Biochemist: A tryptophan sits in a strand of our target, the bacterial ribonuclease E inhibitor RraB, with a nanobody's CDR3 running alongside it. Here are the sequences.

Target: MTQTLNRLRKLQITDDEELKLEYFFYTNTQNKAAQLAAEMEKLHYTVKHGVSAGDKNLFIVTGWTTRMKMSDEIVRKWTNKMCETGYIFDCEFDGWETNPDQDDSE

Starting nanobody: QVQLVESGGGLVQAGGSLRLSCAASGSTGSLNNMGWYRQAPGKQREVVATSHRYGYIKYADSVKGRFTISRDNDKNTVDLQMNNLKPEDTADYYCRAGASVSEYYYLAYWGQGTQVTVSS

Modelled complex:
Amino acid sequence: MTQTLNRLRKLQITDDEELKLEYFFYTNTQNKAAQLAAEMEKLHYTVKHGVSAGDKNLFIVTGWTTRMKMSDEIVRKWTNKMCETGYIFDCEFDGWETNPDQDDSE
Amino acid sequence: QVQLVESGGGLVQAGGSLRLSCAASGSTGSLNNMGWYRQAPGKQREVVATSHRYGYIKYADSVKGRFTISRDNDKNTVDLQMNNLKPEDTADYYCRAGASVSEYYYLAYWGQGTQVTVSS
């Protein structure tokens, strides 16, 4: 029983549909953010990083994955890998966002 | 279910200013990335500005220095102050917000758009 992607199923996005996910991490130094960003580039993800406008001790790393199938298992495994990668670089994985109406340029 | 309501669009002369507002309501949970996108006739939708809930802000190069995004996490609003408007800023402007579905997962919702027309 899978509720993680149930909202996508209601929008008629099947588990064979491939989407890019927008991912987010945060950390407390510029150096940690830059190291994680380099790691995301090795996965061929787009990545940007920078300091919070409201907290100069808070740095965000964000970007878009390559396309992946919207299977609950694939997304769960990917989420776990993002958490593990964040742990290695001392960056907190903050989650991911889907846009079911994305085009190929996102 | 989340609803986004835009306001503030209209007709303005080049060099003028407009302020767009977007309010999110419904089953929002926590909101993650909020922002403004635009689509001119015959063009693809493009990002204008986004604000992550922890304050990371991005702007399209074409609007840097002219547009300012701000958000109020208590009211679940995101605003776009548009200064020194140019005819090429003419577009439908759409609010987008990621609303929490579960731990780690946000789903993007879109408003229906507000028209901005900048006359020369």

Structural biologist: That is the target's Trp96. Numbering is sequential along each chain, with no antibody scheme. All the structures here are computed, and every effect on binding is a prediction drawn from them, not a measurement.

Biochemist: Taking the starting nanobody as the parent, what does Tyr54Lys do?

Structural biologist: It is predicted to stabilize the complex, so this mutant becomes the parent. In CDR2, lysine keeps the tyrosine's packing on the target's Tyr26, Leu58 and Ile60 and its backbone hydrogen bond to Ser52, and also reaches Asp94. A flexible aliphatic stem may fit this patch better than a ring.

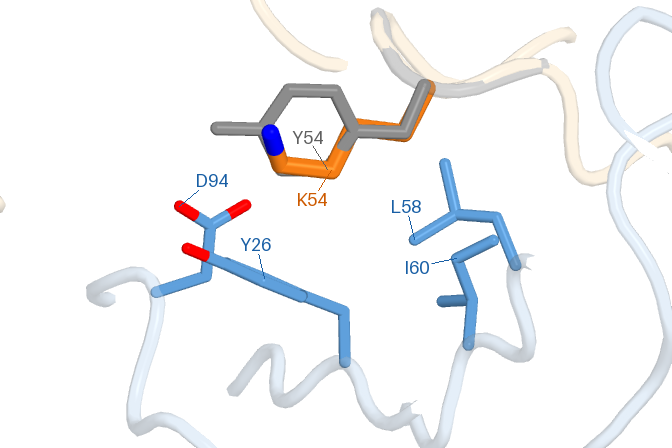
Tyr54Lys near Tyr26, Leu58, Ile60 and Asp94, with the old side chain gray, the new one orange and target residues blue. These views use one predicted model apiece and draw its polar contacts as dashes; some don't hold up in repeat predictions, and the text doesn't count them.

Biochemist: What about Ala108Gly, in CDR3?

Structural biologist: Predicted affinity decreases. The backbone bond to the target's Thr98 survives, but packing on Asn99 goes with the methyl group. Glycine may also loosen the loop.

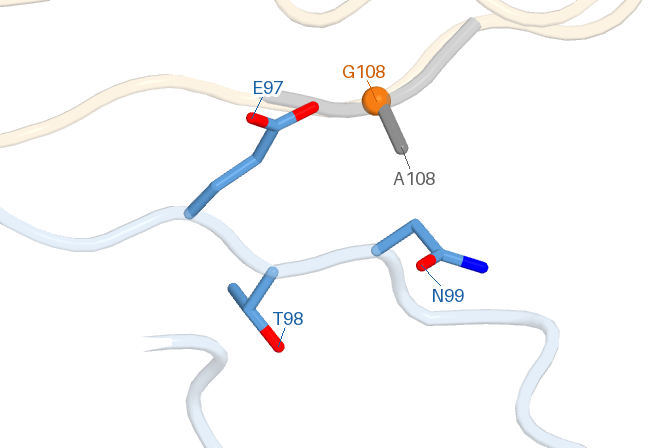
Ala108Gly beside the target's Glu97, Thr98 and Asn99.

Biochemist: And Tyr105Phe, in the same loop?

Structural biologist: That is predicted to be advantageous, and it joins Lys54 in the parent. Tyrosine touches the target's Thr4, Leu5 and Trp96 and hydrogen-bonds to Thr98. Phenylalanine gives up that bond and Thr4, but settles among Leu5, Leu8 and Trp96. These hydrophobic surroundings probably prefer a ring without a hydroxyl.

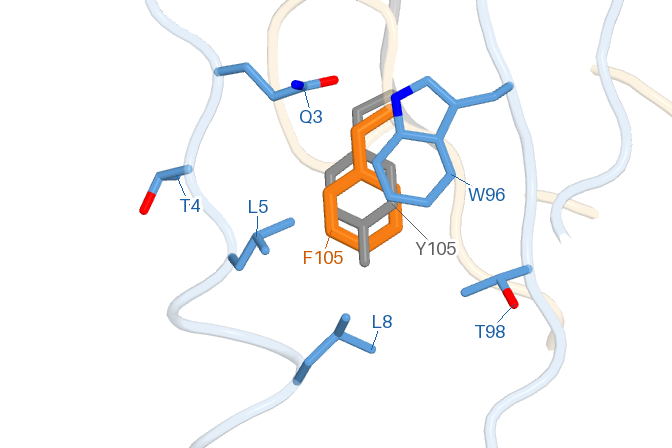
Tyr105Phe with the target's Thr4, Leu5, Leu8, Trp96 and Thr98.

Biochemist: Next door, how does Tyr104Leu fare?

Structural biologist: It is predicted to be tolerated, with no clear gain, so the parent stays. Leucine loses the ring's contacts with the target's Thr79, Cys83 and Phe93, while still resting on Gly95 and pairing its backbone with Trp96.

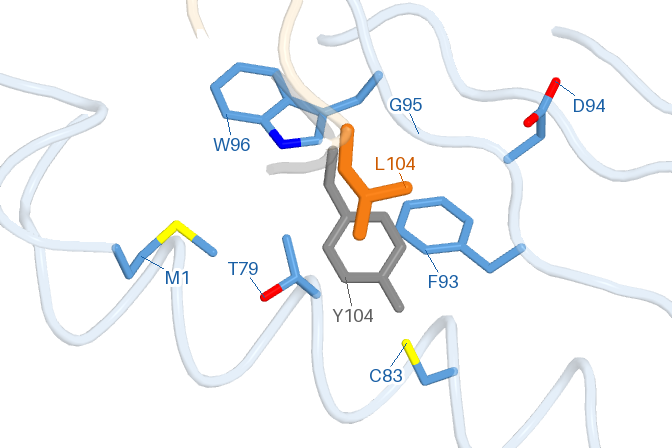
Tyr104Leu near the target's Thr79, Cys83, Phe93, Gly95 and Trp96.

Biochemist: And a polar residue there, Tyr104Asn?

Structural biologist: Predicted affinity is essentially unchanged, and tyrosine remains. Asparagine keeps and loses the same target contacts as leucine. Since such different side chains serve equally, I infer that this position contributes mostly through its backbone.

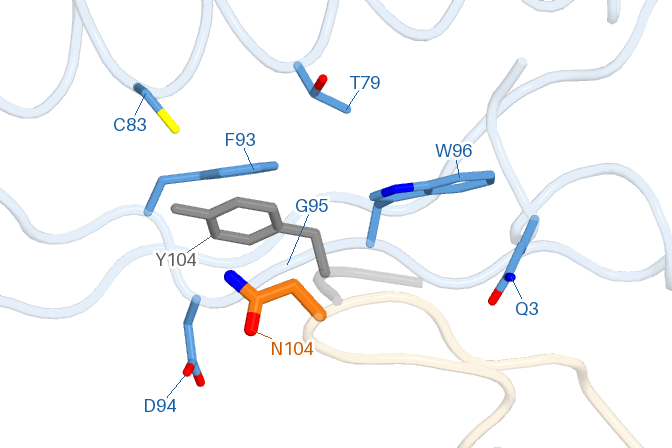
Tyr104Asn near the target's Phe93, Gly95 and Trp96.

Biochemist: What happens with Leu107Phe, further along CDR3?

Structural biologist: The substitution is predicted to be neutral and is not carried forward. The ring retains leucine's packing on the target's Leu11 and Pro100 and adds Ile13 and Asn99. Meanwhile, the nanobody's Arg96 loses its salt bridges, so gains and losses may cancel.

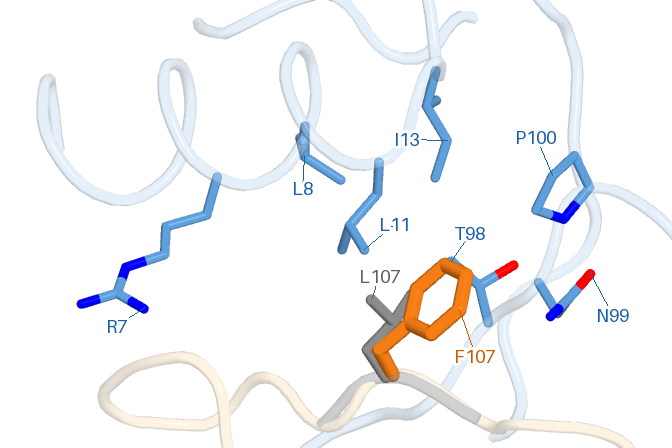
Leu107Phe among the target's Leu11, Ile13, Asn99 and Pro100.

Biochemist: What if that arginine is replaced, as in Arg96Phe?

Structural biologist: Predicted affinity holds about level, and the parent stands. At the base of CDR3, arginine forms salt bridges with the target's Glu22 and Glu97, whereas phenylalanine makes no lasting contact. The bridges seem dispensable, though new hydrogen bonds from the nanobody's Asn33 and Arg45 may compensate.

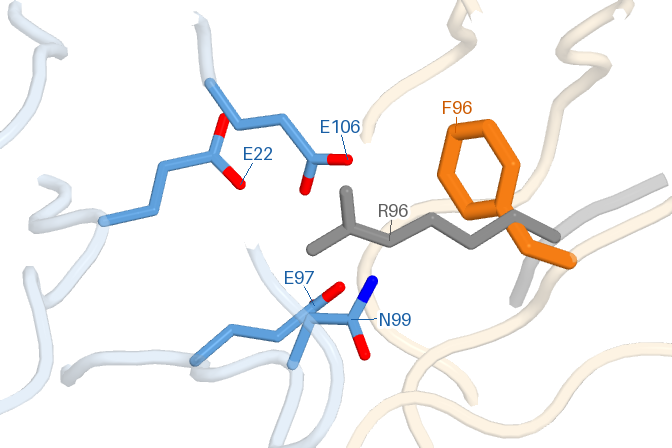
Arg96Phe facing the target's Glu22 and Glu97.

Biochemist: Back in CDR2, what does Lys54Leu give?

Structural biologist: Predicted affinity increases, and the parent now carries Leu54 with Phe105. Leucine packs on the target's Tyr26, Leu58 and Ile60 and keeps the backbone bond to Ser52, just as lysine does, so the contacts alone don't explain the gain. Plausibly the patch prefers an aliphatic chain to tyrosine's ring, and likes it better still uncharged.

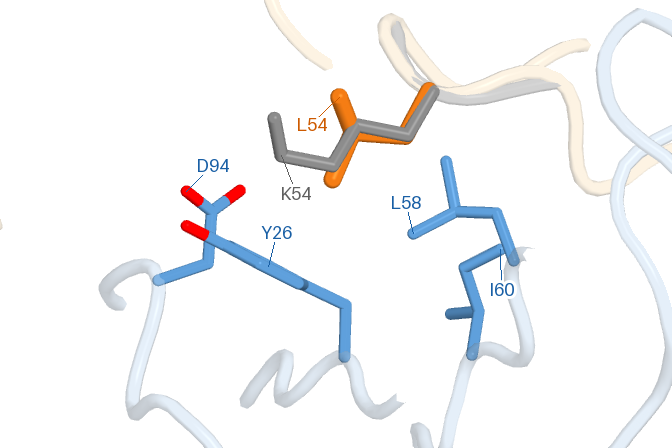
Lys54Leu with the target's Tyr26, Leu58, Ile60 and Asp94.

Biochemist: How about Tyr106Asp, in CDR3?

Structural biologist: It is predicted to destabilize the complex. Tyrosine lies against the target's Glu97 while its backbone pairs with Trp96 and Thr98. Aspartate loses that packing and the Thr98 bond, and brings a negative charge close to Glu97, which probably repels it.

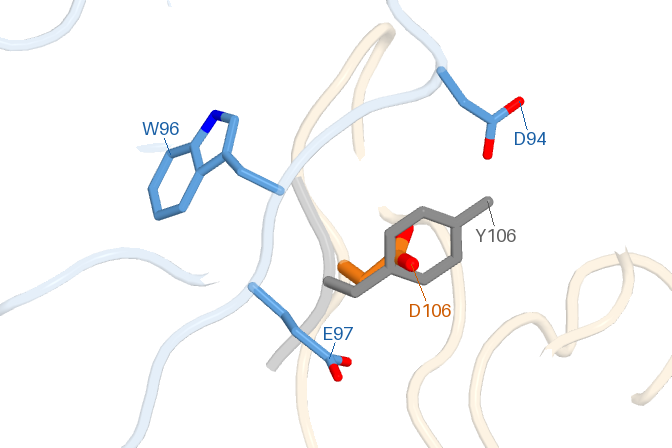
Tyr106Asp beside the target's Asp94, Trp96 and Glu97.

Biochemist: And Tyr56Pro, in CDR2?

Structural biologist: Predicted affinity decreases sharply. Tyrosine spreads across the target's His49, Gly50, Ile60 and Thr62, but proline reaches only Ile60. The nanobody's Gly55 also loses its backbone bond to the target's Ala53, so both lost surface and a distorted loop may contribute.

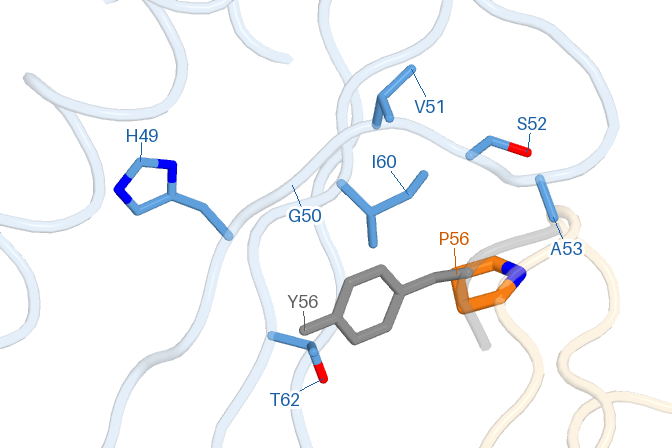
Tyr56Pro over the target's His49, Gly50, Ala53, Ile60 and Thr62.

Biochemist: What does Phe105Pro do?

Structural biologist: It is predicted to be severely damaging. Phenylalanine in this parent touches the target's Leu5, Leu8, Trp96 and Thr98, while proline keeps only Trp96, and the nanobody shifts on the target. Proline presumably cannot fill the space, and it constrains the backbone where CDR3 follows the target's strand.

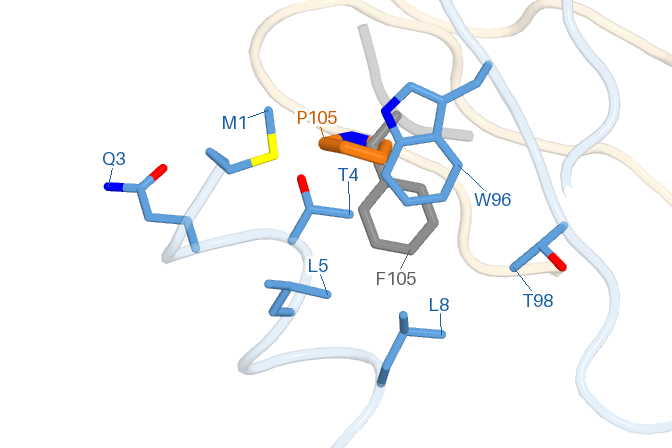
Phe105Pro near the target's Leu5, Leu8, Trp96 and Thr98.

Biochemist: What is the prediction for Leu107Thr?

Structural biologist: A large drop in predicted affinity. Leucine rests on the target's Arg7, Leu11 and Pro100, whereas threonine only grazes Leu11. With phenylalanine tolerated here, the position appears to need hydrophobic bulk, which a short polar residue cannot supply.

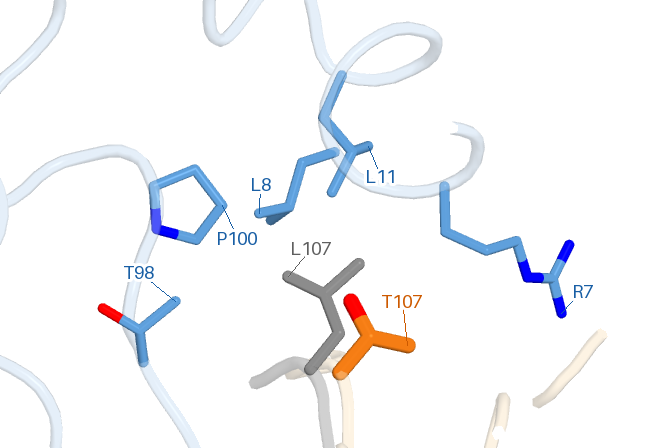
Leu107Thr with the target's Arg7, Leu11 and Pro100.

Biochemist: And reversing a charge with Arg96Glu?

Structural biologist: That is predicted to destabilize the complex. The salt bridges to the target's Glu22 and Glu97 give way to a negative charge near Glu97, and CDR3 loses contacts with the target's N-terminus. Phenylalanine also lacks the bridges yet is tolerated, so repulsion is the likelier cause.

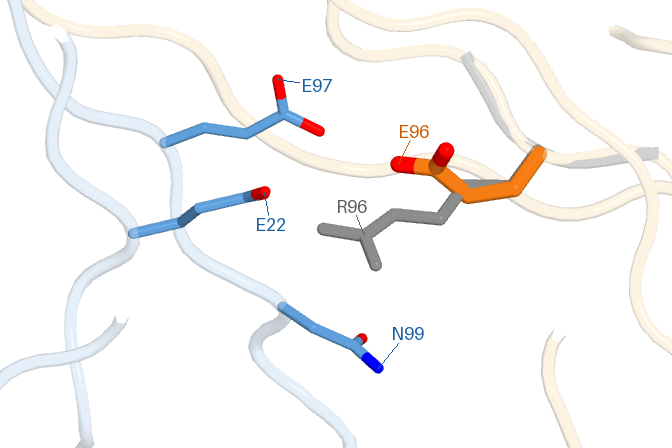
Arg96Glu near the target's Glu22, Glu97 and Asn99.

Biochemist: What about Ser102Gln, in the middle of CDR3?

Structural biologist: Predicted affinity decreases. Serine sits against the target's Gln3 and hydrogen-bonds to the backbone of Thr4. Glutamine merely packs on Thr4, and the nanobody's Glu103 loses its hydrogen bonds to the target's Thr2.

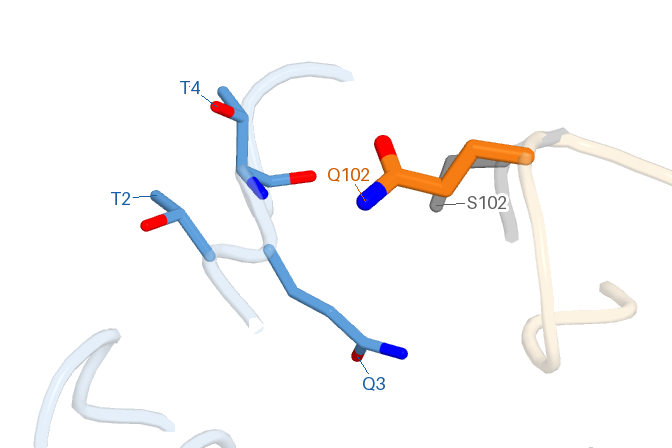
Ser102Gln beside the target's Thr2, Gln3 and Thr4.

Biochemist: How does Ser102Met compare with the parent?

Structural biologist: It is also predicted to be damaging. Methionine likewise trades serine's contacts for packing on the target's Thr4, and the neighboring bonds to Thr2 disappear. Polar and nonpolar long chains behave alike, suggesting that serine's small size and well-placed hydroxyl are what suit this spot.

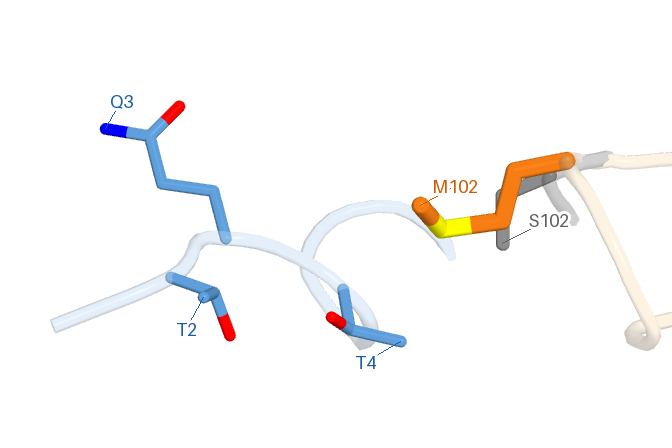
Ser102Met beside the target's Thr2, Gln3 and Thr4.

Biochemist: And His52Ala, in CDR2?

Structural biologist: The complex is predicted to be destabilized. Histidine packs on the target's Phe24, while alanine loses it and only brushes Tyr26 and Ile60. The nanobody's Leu54 also slips off the target's Ile60, so the histidine ring may help seat the whole loop.

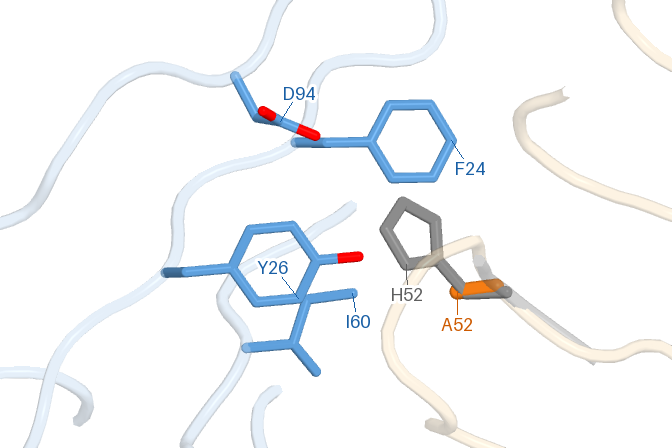
His52Ala near the target's Phe24, Tyr26 and Ile60.

Biochemist: What does Phe105Tyr do in the present parent?

Structural biologist: It is predicted to destabilize the complex greatly. Tyrosine regains the target's Thr4 and the hydrogen bond to Thr98, but leaves Leu5 and Leu8, and the nanobody's Ser102 loses its hold on the target's N-terminus. This agrees with the earlier substitution in the opposite direction: the hydroxyl's bond apparently cannot repay the lost hydrophobic packing.

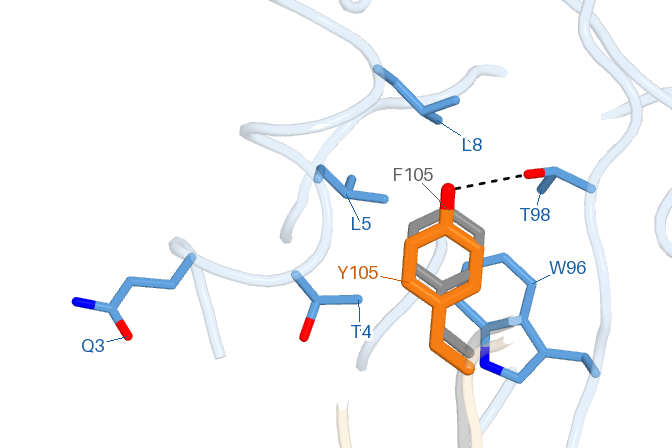
Phe105Tyr with the target's Thr4, Leu5, Leu8, Trp96 and Thr98.

Biochemist: And Val101Asn, in CDR3?

Structural biologist: That is predicted to be strongly damaging. Valine packs against the target's Arg7, which asparagine hardly reaches. The nanobody's backbone gains hydrogen bonds to that arginine, but its Ser102 and Glu103 lose contacts with the target's N-terminus. Valine's nonpolar branch may be what positions this stretch.

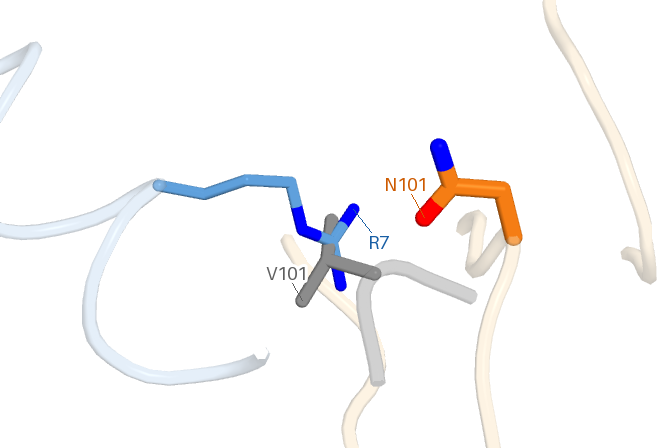
Val101Asn near the target's Arg7, with the old binder laid onto the new pose.

Biochemist: Which design is best overall?

Structural biologist: The Tyr54Leu/Tyr105Phe mutant. Its predicted affinity is far above that of the starting nanobody, and its interface is modelled with confidence.

Final nanobody: QVQLVESGGGLVQAGGSLRLSCAASGSTGSLNNMGWYRQAPGKQREVVATSHRLGYIKYADSVKGRFTISRDNDKNTVDLQMNNLKPEDTADYYCRAGASVSEYFYLAYWGQGTQVTVSS

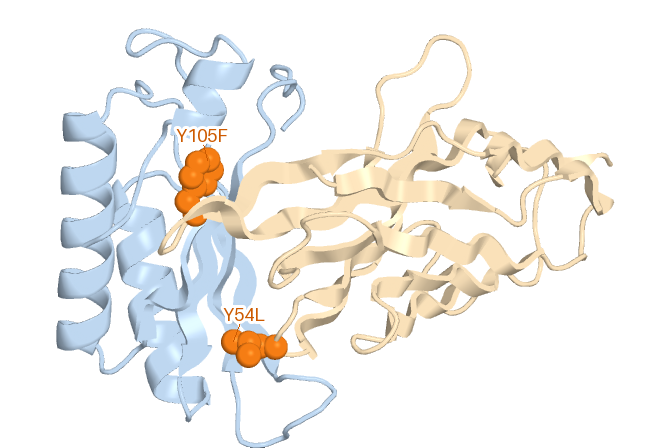
The final complex, with the target pale blue, the nanobody pale orange and the Tyr54Leu/Tyr105Phe side chains as orange spheres.

Biochemist: So what does this target want from a binder?

Structural biologist: The predictions favor a CDR3 whose backbone pairs with the target's Trp96 and Thr98, with hydrophobic side chains reaching the nearby helix. That means phenylalanine at nanobody position 105, against the target's Leu5, Leu8 and Trp96, and leucine or phenylalanine at 107, against Leu11 and Pro100. The nanobody's Val101 and small Ser102 appear to secure the target's N-terminal segment, while its Tyr106 and Ala108 add packing along the strand. In CDR2, the predictions favor leucine at 54 on the target's Tyr26, Leu58 and Ile60, flanked by the rings of the nanobody's His52 and Tyr56. Position 104 is permissive, and 96 can do without its positive charge.

They disfavor acidic residues at 96 or 106, near the target's Glu97, along with proline at 56 or 105 and long side chains at 102. Also best avoided are trimming 52 or 108, short polar residues at 101 or 107, and a hydroxyl on the ring at 105.